# Reading a minibinder's interface with an ABM domain

The target is an ABM domain-containing protein from Mycobacteriales.

Target sequence: MTGSQKHSPFILINTFTPVEGGIDALAAFQIDEMQDMRAEAASHGWRGNEVYRTRDGASLIVVTRFRSAEAKESWVETDRFRRHVEGIAPLIKGVVSVPVALIATHSGSGDAD

Starting minibinder: MLSNNPEELYKEYKKKMKKDFKEEFGLDVDDEEDLKKAMKILATAIVKLLMTGGNDEEGMFKEVIKEAERLK

Structure prediction before any mutation:
Amino acid sequence: MTGSQKHSPFILINTFTPVEGGIDALAAFQIDEMQDMRAEAASHGWRGNEVYRTRDGASLIVVTRFRSAEAKESWVETDRFRRHVEGIAPLIKGVVSVPVALIATHSGSGDAD
Amino acid sequence: MLSNNPEELYKEYKKKMKKDFKEEFGLDVDDEEDLKKAMKILATAIVKLLMTGGNDEEGMFKEVIKEAERLK
């Protein structure tokens, strides 16, 4: 753990509801899109994401970390992000986005990264 | 209450947008091709707002305007 970071990352949790029968297509789109836009997103302070599918298949959850809230604003105003939104819109019935703060981290083992 | 469902938001804005789209963007929603463009503009703006932590009506109009301007 770096311990001395003065800036907490800005964390956004998006829960997507896919169109009927569309969870696999939505998941594939999100994974492929992030691989394609990763370098540009990182240049704007995107630090990474994690993509989850709920066990019942009803939702796709994407947790995204940015260096800062300003980094998130910089990235989401790019044309590349706009094209991502344009592509994801027909695949979903809805999305809820919640900004969160990391307030604690716990580990149950000594696993290396 | 503002819905975070794009289809419901579209229905509400469709009633208003016929005049607003023609006056502001030159799109006649009674024309099939213009309707397709208007629906794409609205869907993209709504989803962008919702994906980035917004859910208010004023932010929605701002995103619609920005998306429509990109298509000029």

Every structure and effect described here comes from computer prediction, not from measurement.

## The first two helices and the amino terminus

What does F25→Y do in the binder's first helix? Predicted binding is essentially unchanged. Neither ring keeps in contact with the target, so the added hydroxyl has no partner there. Elsewhere, binder T44 and F61 meet target V85 and K93, while binder K40 loses its salt bridge to target E86, with little net effect. The starting sequence remains the working design.

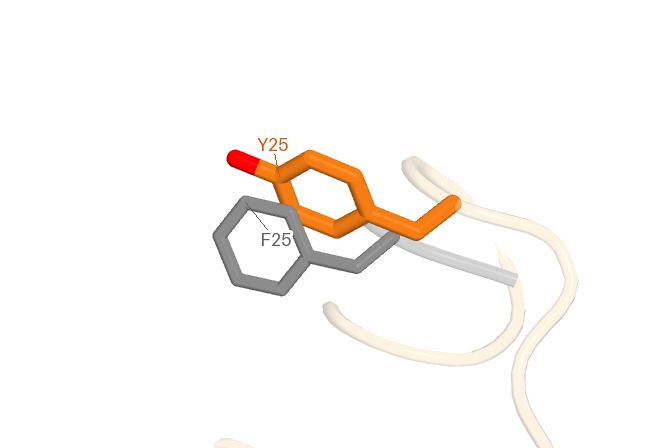
F25→Y, with the old binder laid onto the new pose, has no target residue near enough to draw; in close-ups the old side chain is gray, the new one orange and target residues blue. Dashes in these pictures mark polar contacts in a single prediction; some don't hold up in repeat predictions, and the text doesn't count them.

How does T52→W fare at the end of the second helix? It is expected to hurt badly, and T52 stays. Threonine rests against target V76 and F81 while its backbone hydrogen-bonds to target K72. With tryptophan, the binder cannot be placed reliably, which suggests that the double ring is too bulky for this spot.

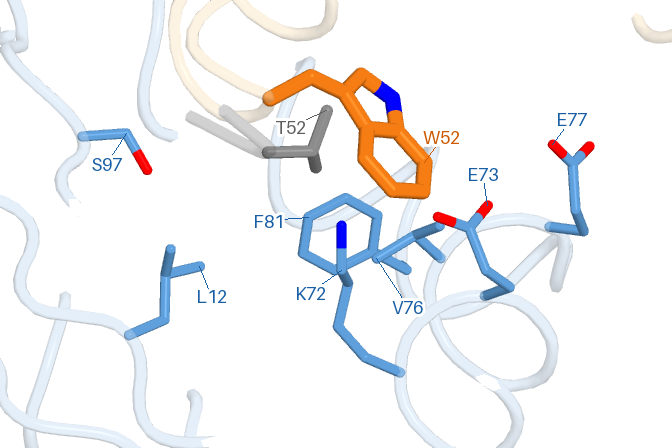
T52→W beside target L12, K72, E73, V76, E77, F81 and S97.

What about M1→N, at the binder's very tip? This trial leaves predicted binding about where it was. Neither the greasy methionine nor the polar asparagine engages the target, and M1 is retained.

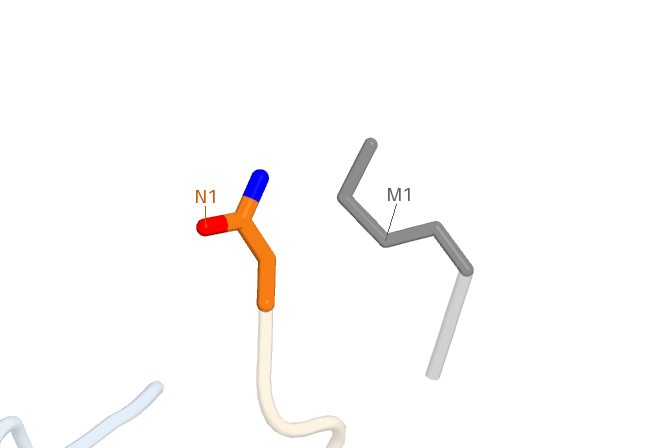
M1→N, with the old binder overlaid on the new pose and no target residue in drawing range.

Does N4→Q matter, a little farther along that loop? Predicted binding hardly moves, so N4 stays. Asparagine has no lasting contact, and the longer glutamine only grazes target K93, G94 and V95, apparently too lightly to count.

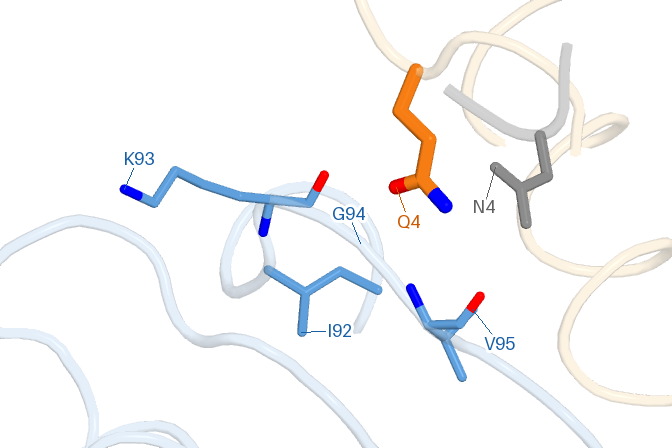
N4→Q near target I92, K93, G94 and V95, with the old binder overlaid on the new pose.

## The turn and the third helix

What happens with G53→L, in the loop after the second helix? Predicted binding is reduced, and the substitution is dropped. Glycine makes a backbone hydrogen bond to target S97, whereas the leucine variant has no dependable modelled position. Glycine takes little room and allows backbone angles that other residues resist, and either property could matter here.

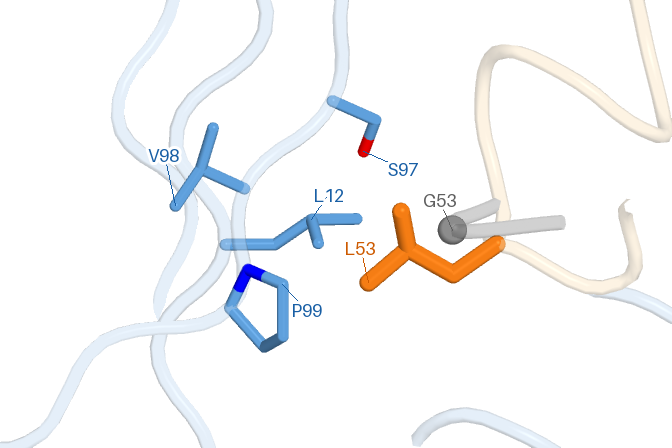
G53→L alongside target L12, S97, V98 and P99.

And V64→I, in the third helix? Predicted binding is greatly improved, and I64 enters the working design. Neither residue has a sustained contact with the target, but binder P6, far away in sequence, now lies against target K93 and G94. The extra carbon may adjust how the binder's helices fit together, though the contacts alone do not establish the cause.

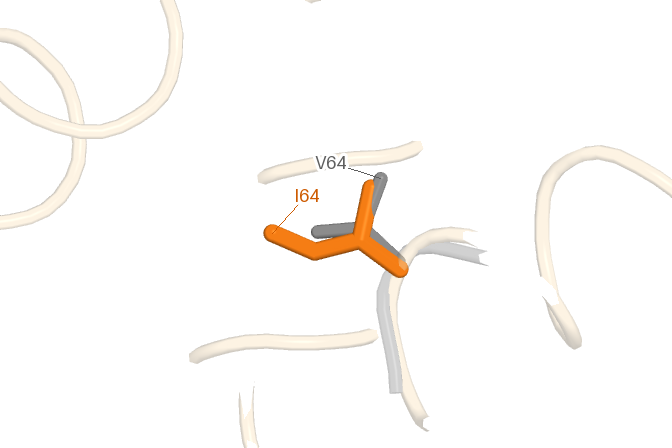
V64→I, with no target residue close enough to show.

## The first helix and the target's strand

What comes of reversing a charge with K19→D, in the first helix? The predicted effect is negligible, and K19 remains. Both side chains stay clear of the target, which probably explains why the sign of the charge matters so little.

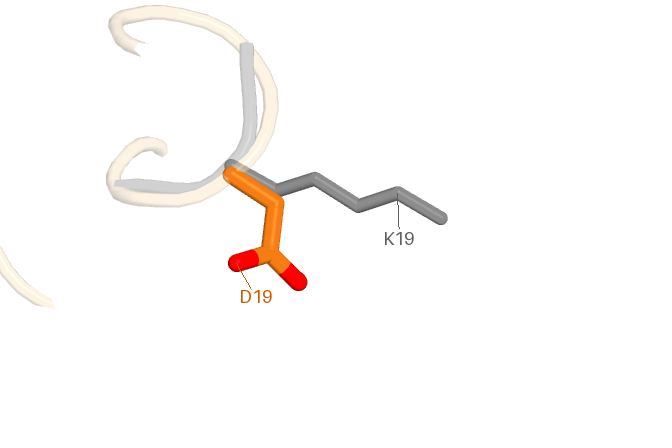
K19→D, with no target residue in drawing range.

How does P6→L play out at the start of that helix? It is expected to help, and L6 joins I64 in the working design. Leucine keeps proline's contacts with target K93 and G94, reaches target I92 as well, and forms a backbone-to-backbone hydrogen bond with K93. Unlike proline, leucine has a backbone NH to donate, and its hydrophobic side chain suits an isoleucine neighbor. These gains plausibly outweigh the loss of contact between binder M51 and target V85.

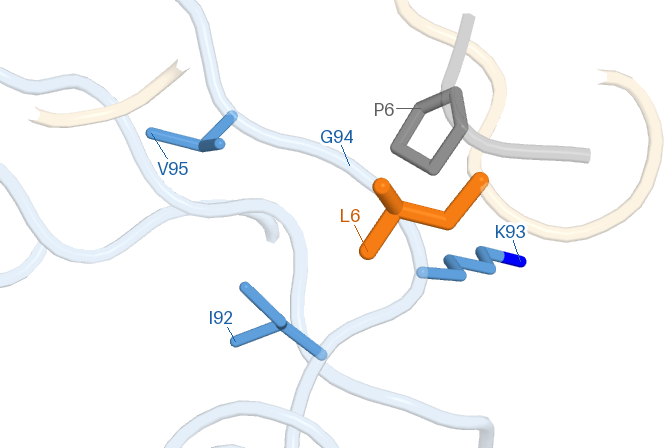
P6→L beside target I92, K93, G94 and V95.

## Charges and outlying positions

What follows from E63→R in the third helix? Predicted binding is sharply reduced, so E63 stays. Glutamate sits near target E77, another negative charge, and a positive replacement might seem attractive. Yet arginine forms no lasting contact with E77 or any other target residue. The contacts do not explain the loss, although E63 might help position nearby binder lysines.

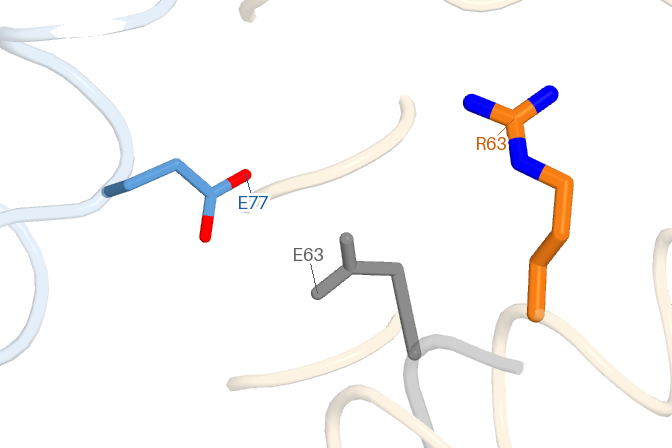
E63→R near target E77.

Does shortening an acid with E23→D, in the first helix, have an effect? Little change in binding is predicted, and E23 is kept. The charge is preserved, and neither side chain settles against the target.

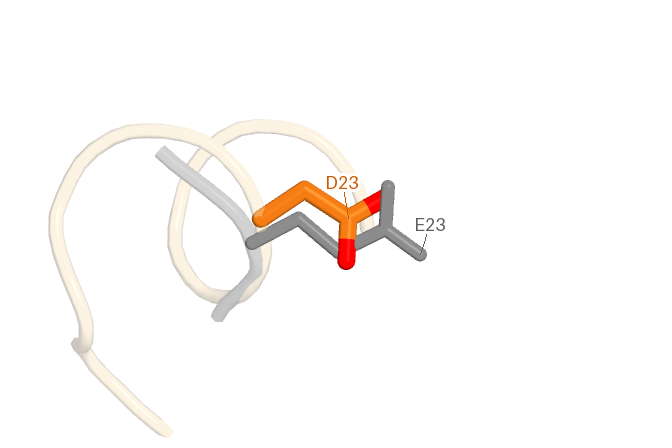
E23→D, with no target residue near enough to draw.

What does F25→Y do now that L6 and I64 are present? Once again, predicted binding is about the same. Both rings still lack a partner on the target, and the working design keeps F25.

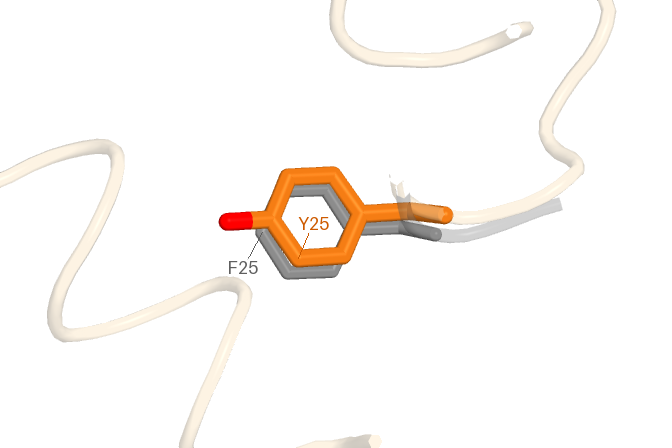
F25→Y in the working design, with no target residue close enough to show.

How about E32→P, early in the second helix? It is expected neither to help nor to hurt, and E32 remains. Neither residue engages the target. Proline often disrupts helices but is usually tolerated in their first turn, which may apply here.

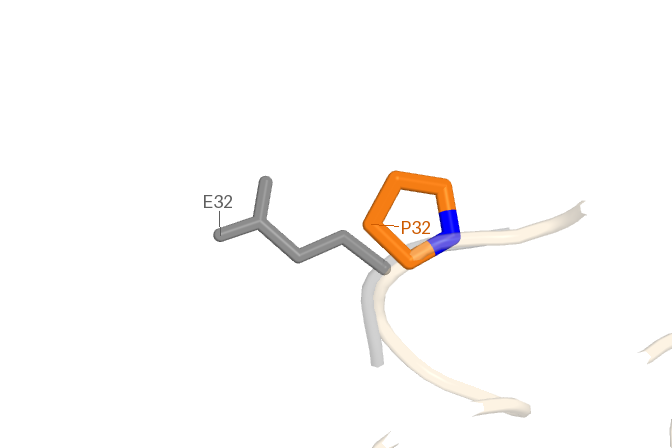
E32→P, with no target residue in drawing range.

What does N4→M bring to the amino-terminal loop? Predicted binding stays level, and N4 is retained. In the working design, asparagine now leans on target V96, while methionine only brushes the stretch from K93 to V96. Binder E67 also ceases to sit near target E86. As with glutamine, a longer side chain seems to find little to grip.

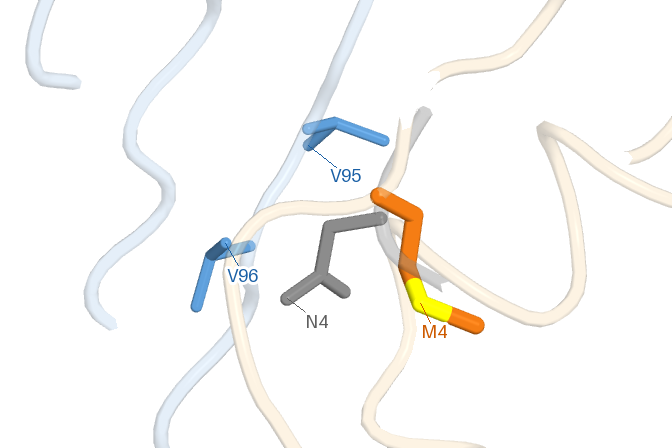
N4→M next to target V95 and V96.

## The second helix and the target's helices

What is the effect of K40→Q in the second helix? Predicted binding is practically unchanged, and K40 stays. Lysine lies against target E86 and forms a salt bridge with it, both of which the neutral glutamine gives up. The pair therefore looks dispensable, as salt bridges exposed to water often are.

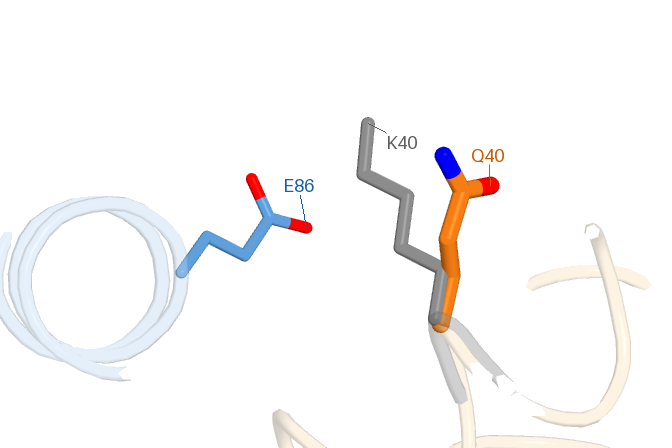
K40→Q near target E86.

And K48→Y, two turns along? This substitution is expected to hurt and is not carried forward. Lysine hydrogen-bonds to the backbone of target V76, touches V85 and forms a salt bridge with E77. Tyrosine keeps the first two interactions and adds contact with target V76, F81 and R82, but loses the salt bridge.

The surroundings shift too. Binder G53 loses its hydrogen bond to target S97, and target R82 pairs with binder E63 while coming near the similarly charged binder K66. The lost charge pair or the disturbed loop may cost more than the ring's extra packing returns.

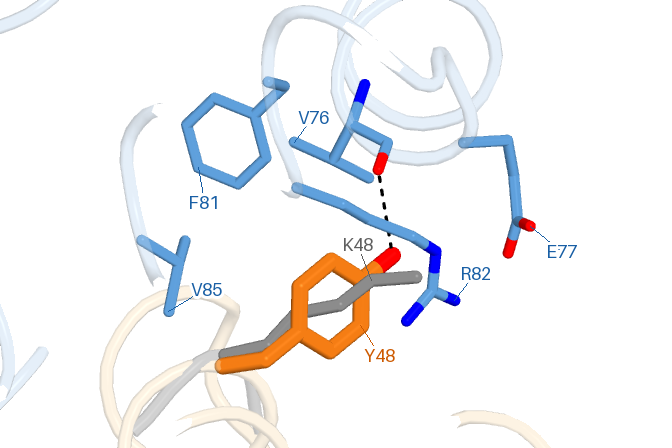
K48→Y among target V76, E77, F81, R82 and V85.

What does T52→I do at the end of this helix? Predicted binding holds steady, and T52 is kept. Isoleucine preserves the backbone hydrogen bond to target K72 and the contacts with V76 and F81. Set beside the tryptophan trial, this suggests that a compact, branched shape matters more than threonine's hydroxyl.

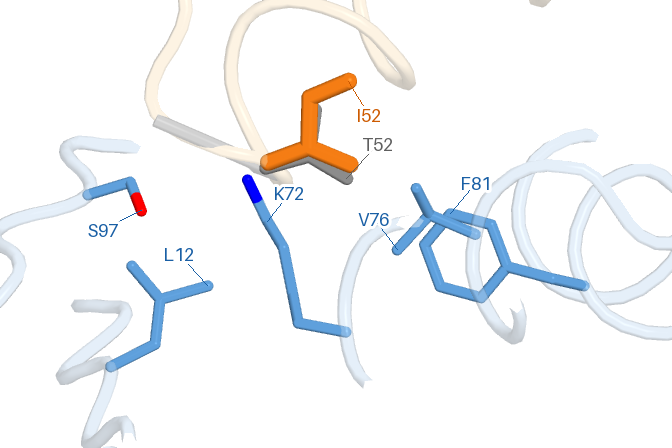
T52→I beside target L12, K72, V76, F81 and S97.

## What this target wants

The best design overall carries P6→L and V64→I, and its predicted binding is much improved over the start.

Final minibinder: MLSNNLEELYKEYKKKMKKDFKEEFGLDVDDEEDLKKAMKILATAIVKLLMTGGNDEEGMFKEIIKEAERLK

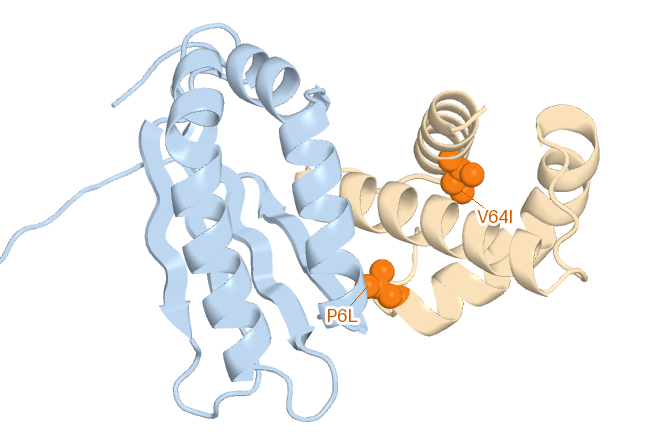
The whole final complex, with the target pale blue, the binder pale orange and the side chains that differ from the start as orange spheres.

The confidently modelled interface centers on hydrophobic side chains of the binder's second helix. V47 meets target V85, A89 and I92, and L50 meets target V95. M51 nestles against target F16, F81 and V95, with backbone hydrogen bonds to N14 and S97. These three binder positions were never substituted, so their importance is inferred from structure alone.

Around that center, the predictions favor lysine at binder position 48, opposite target E77, a compact threonine or isoleucine at 52, and glycine at 53. They favor leucine at 6, where side chain and backbone both engage the target, and isoleucine at 64, whose benefit appears indirect. Binder K66, E67 and R70 form untested salt bridges with target E77, R82 and E86, respectively, while the one made by K40 appears optional.

The predictions argue against tyrosine at 48, tryptophan at 52 and leucine at 53, where added bulk seems to unsettle a close fit. They also disfavor arginine at 63, however inviting the neighboring negative charge on the target looks.